A minibinder against a DUF1579 domain-containing protein

The target was a DUF1579 domain-containing protein from a Calditrichota bacterium. Its sequence, which may represent one domain of the protein, was: MKNLLILLTLIPVFCFAQNKRLSIFDNLVGKTWVAEGVWQNGNPFKQEKTFEYSLDSTIVIANTLGFIDKTQTKFGKRNFGIRQYDKNSDSIRFWEFDVFGGLNTGTVLAEGKNLFYQYEYGGMQLTNMWEFVNDSIYNFKVGIRKNGRWAKLFLNTKFISSE

The starting design was a helical minibinder of 92 residues: DDDEDEEVKNAEFAFMAFQFVGDVKAYIYYNEDVDPKIIELAEELIALTKEFLKNPTPEIQAKILEVIIKLAKMIGIPTSNALLKSLLKFKK

Folding the sequences together gives this model.
């Protein structure tokens, strides 16, 4: 650590820049978000999500409660997620671990106040959209999105902040 | 039926098949001494559904449904289940 002073003066600048890239999550952090709906196949959808900045705001941690059984009678820890800015690809990457040992990965695009999670699901390219309505409401849509339009919606619901 | 409508229908079927894979994974995760045949069929279902997305034929779709029906019986998913009911509508 021969140049500690020089290193220390650079670290805050880099931390601030990474924080700014993740600032699209500012409205999500520190609130409890609840959604209920129905998948296009008729299955219930119910989730409770929280978001936190961690590691000096270089990542966002997402915790999801949801259905954890095939009969949709148990509600518990369903997903754990990480969002991180990747300067090599100039994109926000995400990792979403589920309770059954699965891992989904992809990117998050921020357009205005909207978030688009783009990922592969069994070979299909899917999009989850968080469409900003106001500080307490996002429209939440899951489906196949091509050329800025929904070719198919599998889920169309809302996340509402529960205070 | 145009090609866009058929592509959307095929994607819808594949999405439901992968959701059913999720139910099988939940069964495997929470149960001890899972019959190895269940794991084999789950792997076959994944492979068939991926192939269907590349080459969506009625033959592959029928094979997917056959595997889903076998798995549903083995792991105790009733025919009243909403996902299974929706999938079985493609059998005709």
């Amino acid at each position: 650590m021969k140049n500690l002073l020089i290193l220390l003066t650079l670290i805050p600048v880099f931390c601030f820049a990474q924080n700014k890239r993740l600032s699209i999550f500012d409205n999500l952090v520190g609130k409890t978000w609840v959604a209920e709906g129905v998948w296009q196949n008729g299955n219930p959808f119910k989730q409770e999500k929280t978001f936190e900045y961690s590691l000096d705001s270089t990542i966002v941690i997402a915790n999801t409660l949801g259905f954890i059984d095939k009969t949709q009678t148990k509600f518990g820890k369903r997903n754990f997620g990480i969002r991180q800015y990747d300067k090599n690809s100039d994109s926000i990457r995400f990792w979403e671990f589920d309770v059954f040992g699965g891992l989904n990965t992809g990117t998050v695009l921020a357009e205005g106040k909207n978030l688009f999670y783009q990922y592969e699901y069994g070979g299909m390219q899917l999009t989850n959209m968080w469409e900003f309505v106001n500080d307490s409401i996002y429209n939440f849509k899951v489906g196949i999105r091509k050329n800025g339009r929904w070719a198919k919606l599998f889920l169309n619901t809302k996340f509402i902040s529960s205070e | 039926d145009d090609d866009e409508d058929e592509e959307v229908k095929n994607a819808e079927f594949a999405f439901m098949a992968f959701q059913f894979v999720g139910d099988v994974k939940a069964y495997i995760y929470y149960n001890e001494d899972v019959d190895p045949k269940i794991i084999e069929l789950a792997e076959e279902l994944i492979a068939l559904t991926k192939e269907f997305l590349k080459n969506p034929t009625p033959e592959i779709q029928a094979k997917i449904l056959e595997v889903i029906i076998k798995l549903a019986k083995m792991i105790g998913i009733p025919t009243s289940n909403a996902l299974l009911k929706s999938l079985l509508k493609f059998k005709k």

The site spanned several strands and loops of the target. Trp39, Tyr121, Met124, Leu126 and Phe154 formed a hydrophobic patch on the strands, with Lys146 and Lys152 nearby, while the loops supplied Asn41, Phe100 and a largely polar stretch from Ile68 to Lys74. The binder met this surface mainly with its first helix. All structures and effects described here came from computational prediction, and none was measured. Each round was built on, and compared with, the best design so far, called the working design.

The first round put glutamine in place of Ala26, in the binder's first helix, and was computed to be unfavorable. Like the alanine, the glutamine rested against the target's Phe100, and the binder's Tyr30 gained a hydrogen bond to the target backbone at Ile68. A polar amide may have been a poorer neighbor for the aromatic ring than a methyl group. The alanine stayed.

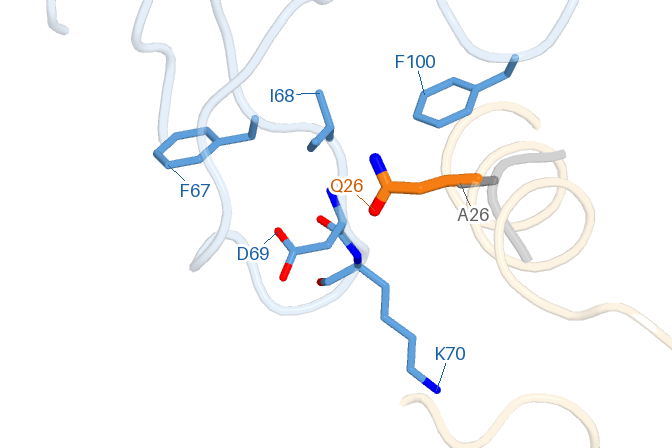
Glutamine in place of Ala26, with the old side chain gray, the new one orange and target residues, including Ile68 and Phe100, blue. The close-ups each come from a single predicted structure, whose polar contacts are dashed; the discussion ignores those that don't recur across predictions.

The second round combined glutamine in place of Ile75, in the third helix, with leucine in place of Ala82, in the fourth. The pair was expected to hurt greatly. Ile75 had grazed the target's Lys70, whereas the glutamine found no lasting partner. Ala82 had sat against the target's Gly42, but the leucine only brushed Asn41 and Gly42, and the binder shifted on the site. Leucine may have been too bulky for so close an approach, although neither edit was tested alone. Both were dropped.

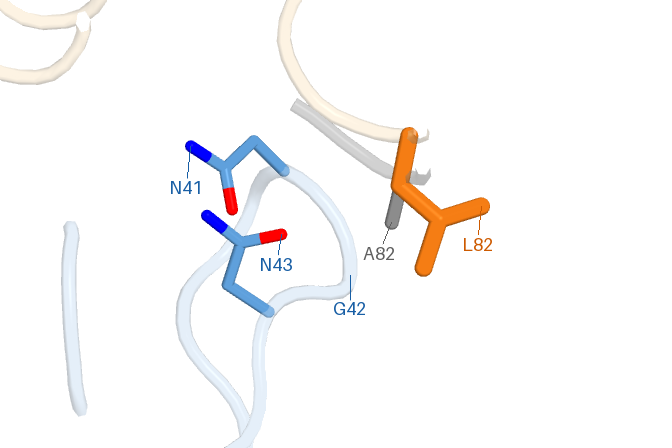
Leucine in place of Ala82, beside the target's Asn41, Gly42 and Asn43.

Threonine in place of Gly22, in the first helix, came next and was computed to be strongly favorable. The glycine had made no consistent contact, while the threonine lay against the target's Phe100. Elsewhere, the binder's Asp23 gained a hydrogen bond to the target's Gln72, its Ile75 settled onto the target's Lys70, and its backbone at Leu83 bonded to the target's Asn43. The added side chain probably filled a gap beside the ring, and replacing a flexible glycine may also have steadied the helix. Thr22 entered the working design.

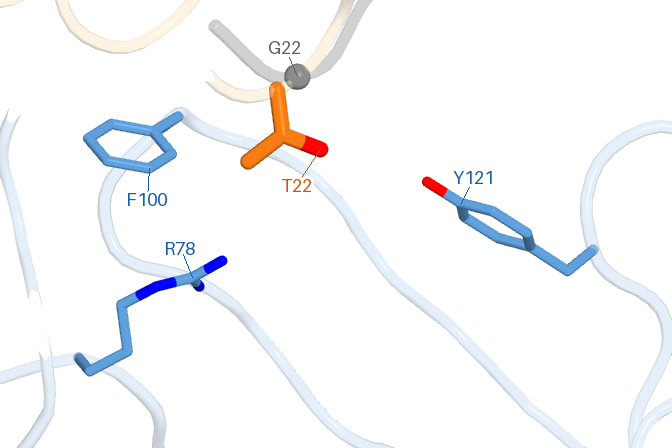
Threonine in place of Gly22, with the target's Arg78, Phe100 and Tyr121.

The fourth round returned to glutamine in place of Ala26, now alongside Thr22, and the edit was expected to hurt severely. Here the alanine had nestled among the target's Asp69, Lys70 and Phe100. Glutamine still touched Phe100 and bonded to the backbone of Lys70, but the binder's Asp23 lost the target's Lys70 and Gln72, and its Lys25 left Phe100. The amide seemed to satisfy itself at its neighbors' expense, and it was not kept.

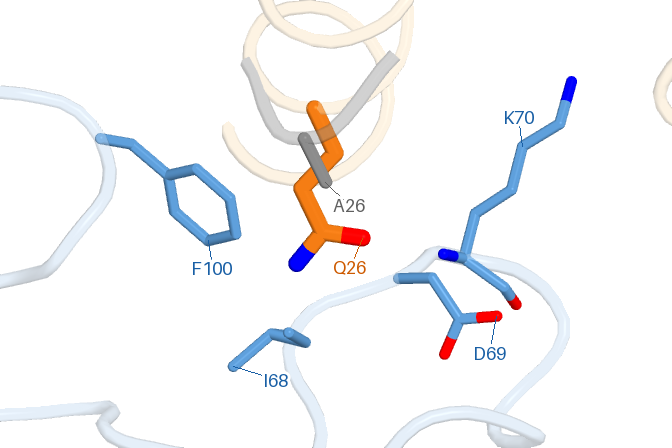
Glutamine in place of Ala26, among the target's Asp69, Lys70 and Phe100.

In the fifth round, the first helix received glutamate in place of Gln19 and tyrosine in place of Asp23. Together they were computed to be highly unfavorable. Position 19 traded a hydrogen bond with the target's Asn41 for one with Tyr121. The tyrosine kept the aspartate's contacts with the target's Lys70 and Gln72 and added a bond to Asn43, yet the binder's Ala26 and Ile75 both came away from Lys70. This round alone could not apportion the loss, and both edits were discarded.

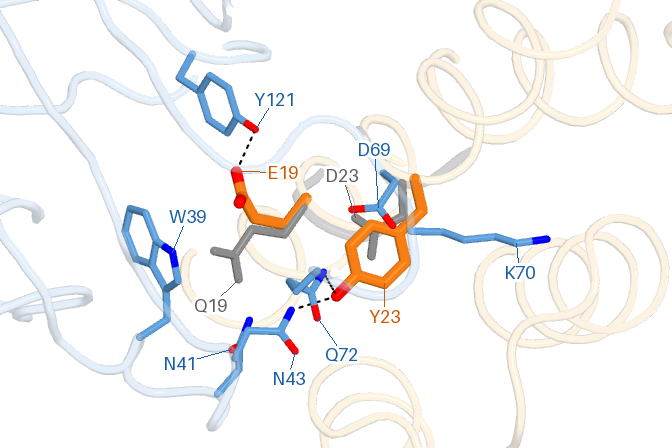
Glutamate in place of Gln19 and tyrosine in place of Asp23, near the target's Asn41, Asn43, Lys70, Gln72 and Tyr121.

Phenylalanine in place of Ala26 and asparagine in place of Tyr30, a turn apart on the first helix, were computed to be about neutral in the sixth round. The new ring retained the alanine's target partners and also reached Phe67, Ile68 and Arg78. The asparagine exchanged tyrosine's packing against the target's Ile68 and Phe100 for a bond to the Ile68 backbone, while hydrogen bonds to the target's Gln72 and Asn43 disappeared. Gains and losses may have cancelled. The pair was not adopted, but it suggested that size alone did not explain glutamine's cost at position 26.

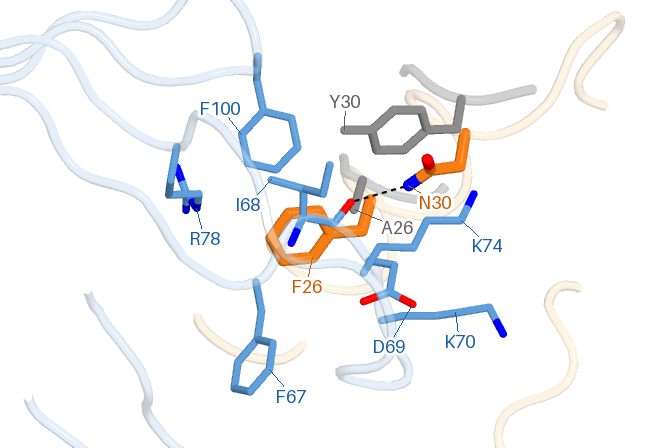
Phenylalanine in place of Ala26 and asparagine in place of Tyr30, with the target's Phe67, Ile68, Arg78 and Phe100.

The seventh round tried methionine in place of Leu53, in the second helix, an edit expected to hurt. Both side chains leaned on the target's Met124, which gained a contact with the binder's Ala11 and lost one with its Phe18. The longer, more flexible chain may have disturbed the packing around Met124, and leucine was retained.

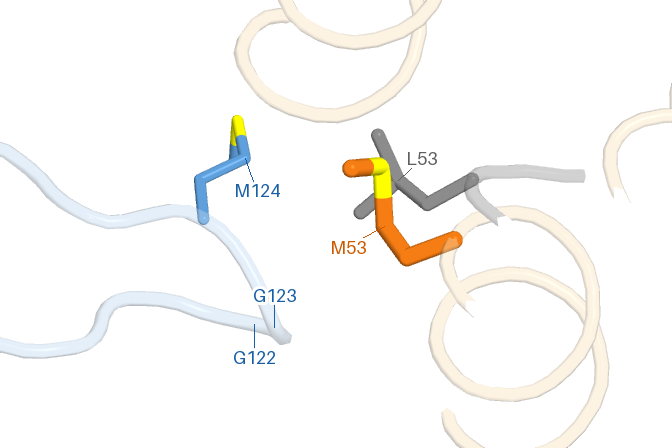
Methionine in place of Leu53, beside the target's Gly122, Gly123 and Met124.

With glutamine in place of Glu7, early in the first helix, the eighth round was expected to make little difference. A salt bridge to the target's Lys146 gave way to a glancing contact. That ion pair apparently contributed little, as is common where water competes for the charges. The working design kept Glu7.

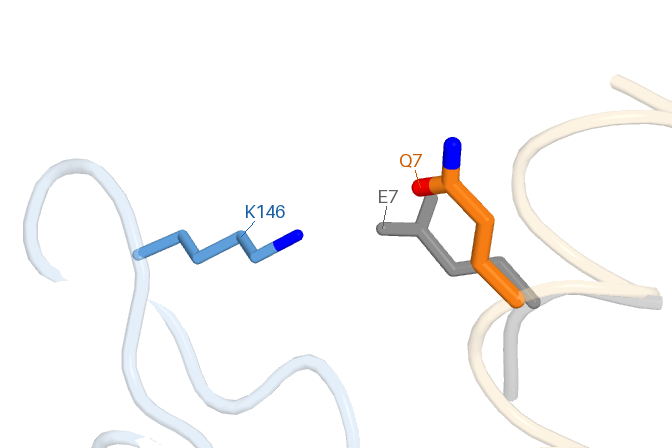
Glutamine in place of Glu7, near the target's Lys146.

The ninth round paired arginine in place of Glu12, in the first helix, with phenylalanine in place of Ile75, in the third, and was computed to be very unfavorable. Glu12 had formed a salt bridge with the target's Lys152, and Ile75 had lain against the target's Lys70. The edited binder could not be placed reliably, so there were no new contacts to interpret. Repulsion between arginine and Lys152 was one plausible cause, and crowding by the ring another. Neither edit went forward.

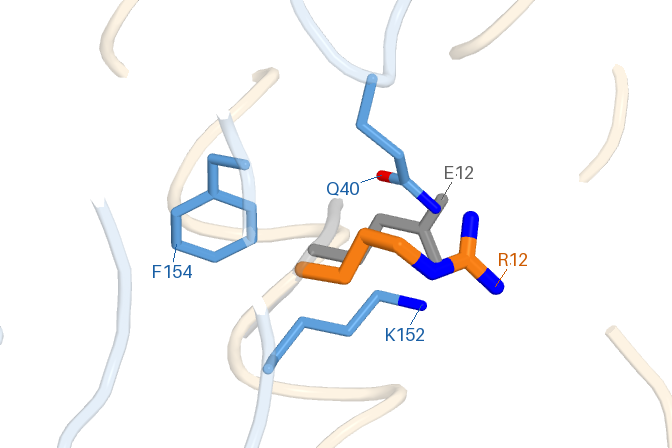
Arginine in place of Glu12, with the target's Gln40, Lys152 and Phe154.

The tenth round brought isoleucine in place of Val8, in the first helix, and glutamate in place of Lys50, in the second. They were expected neither to help nor to hurt appreciably. Isoleucine met the target's Lys152 as valine had, and position 50 only skimmed the target's Gly122 with either charge. The binder's Ala26 lost touch with the target's Lys70 without evident cost, and the working design stood.

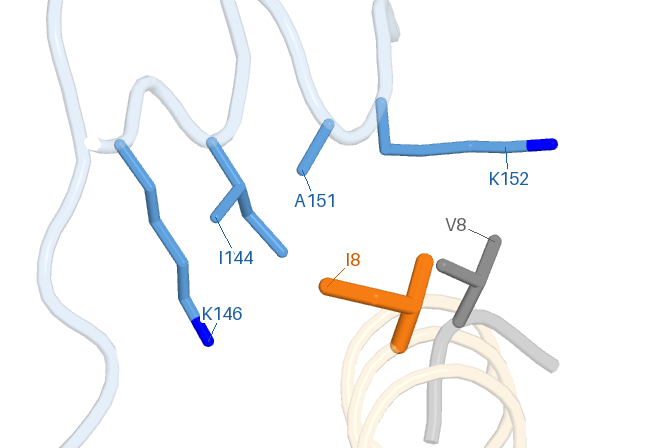
Isoleucine in place of Val8, near the target's Ile144, Lys146, Ala151 and Lys152.

Glutamate in place of Gln19 was tested alone in the eleventh round and was computed to be strongly unfavorable. The hydrogen bond again moved from the target's Asn41 to Tyr121. The binder's Asp23 lost its bond to the target's Gln72, and its Ala26 and Ile75 parted from the target's Lys70. Since the two side chains are nearly the same shape, the likely problem was a negative charge partly shielded from water beside the aromatic patch. The edit was dropped, and it could by itself have accounted for the fifth round.

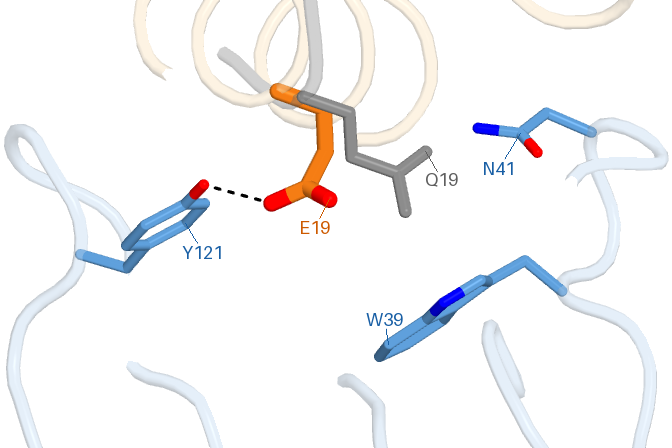
Glutamate in place of Gln19, among the target's Trp39, Asn41 and Tyr121.

The twelfth round set tryptophan in place of Phe15, midway along the first helix, and this was expected to hurt greatly. The phenylalanine had touched the target's Trp39, Tyr121, Met124, Leu126 and Phe154. Tryptophan lost Leu126 and met Asn41 instead, while the binder's Gln19 and Ser86 gave up their contacts with that asparagine. The larger ring probably could not seat as deeply and disturbed the adjacent loop. Phe15 remained.

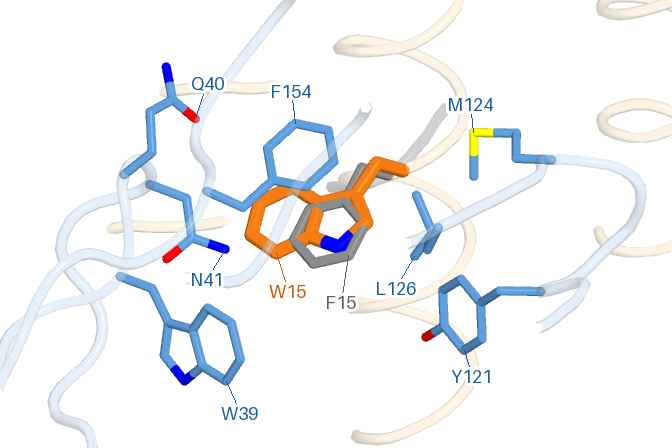
Tryptophan in place of Phe15, with the target's Trp39, Asn41, Tyr121, Met124, Leu126 and Phe154.

In the thirteenth round, asparagine in place of Met16 and glutamate in place of Tyr30, both in the first helix, were computed to be favorable. The asparagine preserved methionine's contact with the target's Asn41 and added a hydrogen bond, a natural pairing for two amides. The glutamate left the target's Ile68 and Phe100 for a salt bridge with Lys74, though it also lay against the similarly charged Asp69. The binder's Gln19 gained contact with the target's Trp39. Both edits joined the working design, and neither could be credited separately.

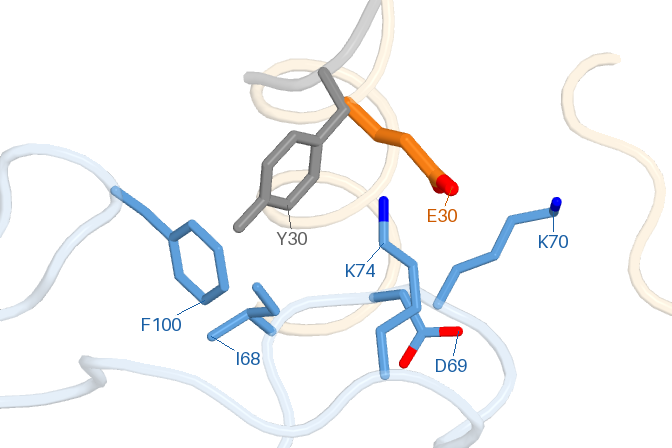
Glutamate in place of Tyr30, near the target's Ile68, Asp69, Lys74 and Phe100.

Histidine in place of Phe18 and methionine in place of Gln19, neighbors in the first helix, were computed to be roughly neutral in the fourteenth round. Histidine held on to the target's Tyr121 and Gly122 but lost Met124. Methionine gave up the bond to the target's Asn41, lay against Trp39 and Asn43, and bonded through its backbone to Tyr121. The pair was not kept, but it supported the inference that glutamate's charge had mattered more than the lost Asn41 bond.

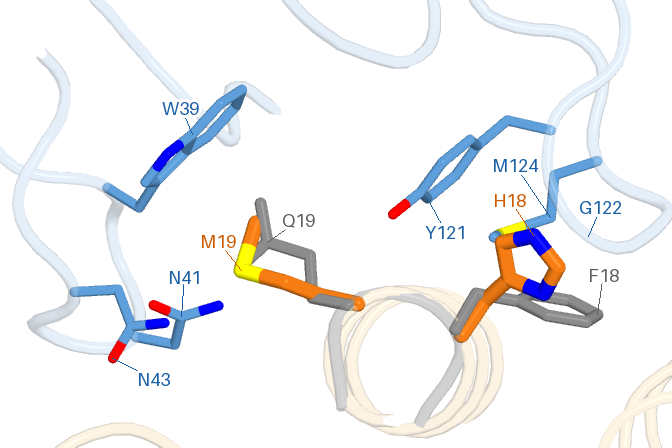
Histidine in place of Phe18 and methionine in place of Gln19, with the target's Trp39, Asn43, Tyr121 and Met124.

The fifteenth round put valine in place of Leu53 and was expected to change little. From the second helix, valine reached the target's Gly123 and Met124 just as leucine had. Set beside the methionine result, this hinted that compact, branched side chains suited the position. Leucine stayed.

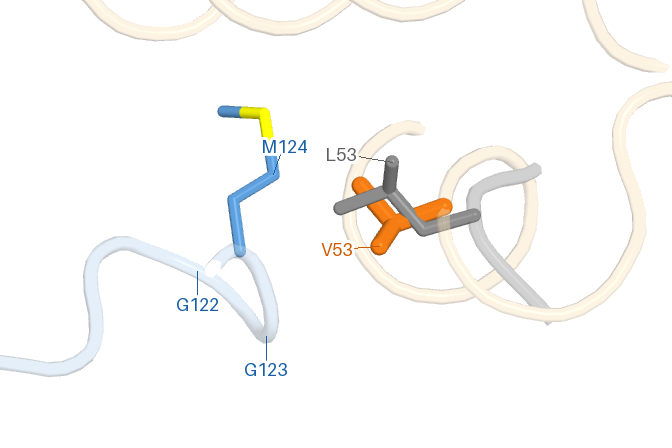
Valine in place of Leu53, beside the target's Gly122, Gly123 and Met124.

Arginine in place of Glu30, in the sixteenth round, was computed to be neither favorable nor unfavorable. Arginine lay against the target's Asp69 and Lys74, losing the salt bridge and bringing a positive charge near the lysine. Because this loop offered both charges, either residue may have met attraction and repulsion together. The Lys74 salt bridge thus appeared dispensable, though Glu30 was retained.

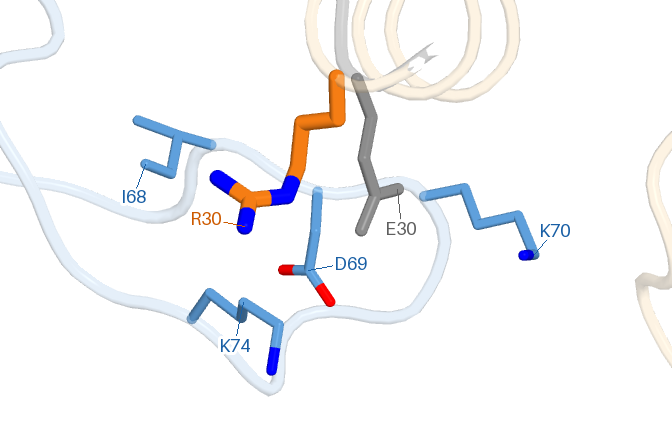
Arginine in place of Glu30, near the target's Asp69 and Lys74.

The best design overall carried threonine in place of Gly22, asparagine in place of Met16 and glutamate in place of Tyr30. It was computed to be far more favorable than the start, with a confidently predicted interface. Its sequence was: DDDEDEEVKNAEFAFNAFQFVTDVKAYIYENEDVDPKIIELAEELIALTKEFLKNPTPEIQAKILEVIIKLAKMIGIPTSNALLKSLLKFKK

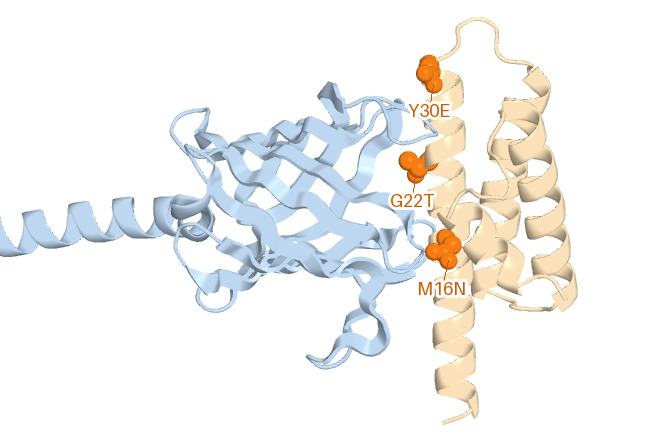
The whole final complex, with the target pale blue, the binder pale orange and the side chains that differ from the start as orange spheres.

The predictions favored a binder whose first helix carried the interface. At position 15 they preferred phenylalanine to tryptophan for the target's hydrophobic patch, and at position 22 they strongly preferred threonine to glycine beside the target's Phe100. Position 19 suited an uncharged side chain near the target's Trp39 and Asn41. Position 26 suited alanine, with phenylalanine tolerated in a paired edit, and position 53 suited leucine or valine against the target's Met124. Asparagine at 16 and glutamate at 30 were favored together, while the charges at 7, 30 and 50 seemed to matter little. The predictions argued against glutamate at 19, glutamine at 26 and methionine at 53. Less certainly, since the evidence came only from paired edits, they favored leaving the binder's acidic Glu12, aliphatic Ile75 and small Ala82 as they were.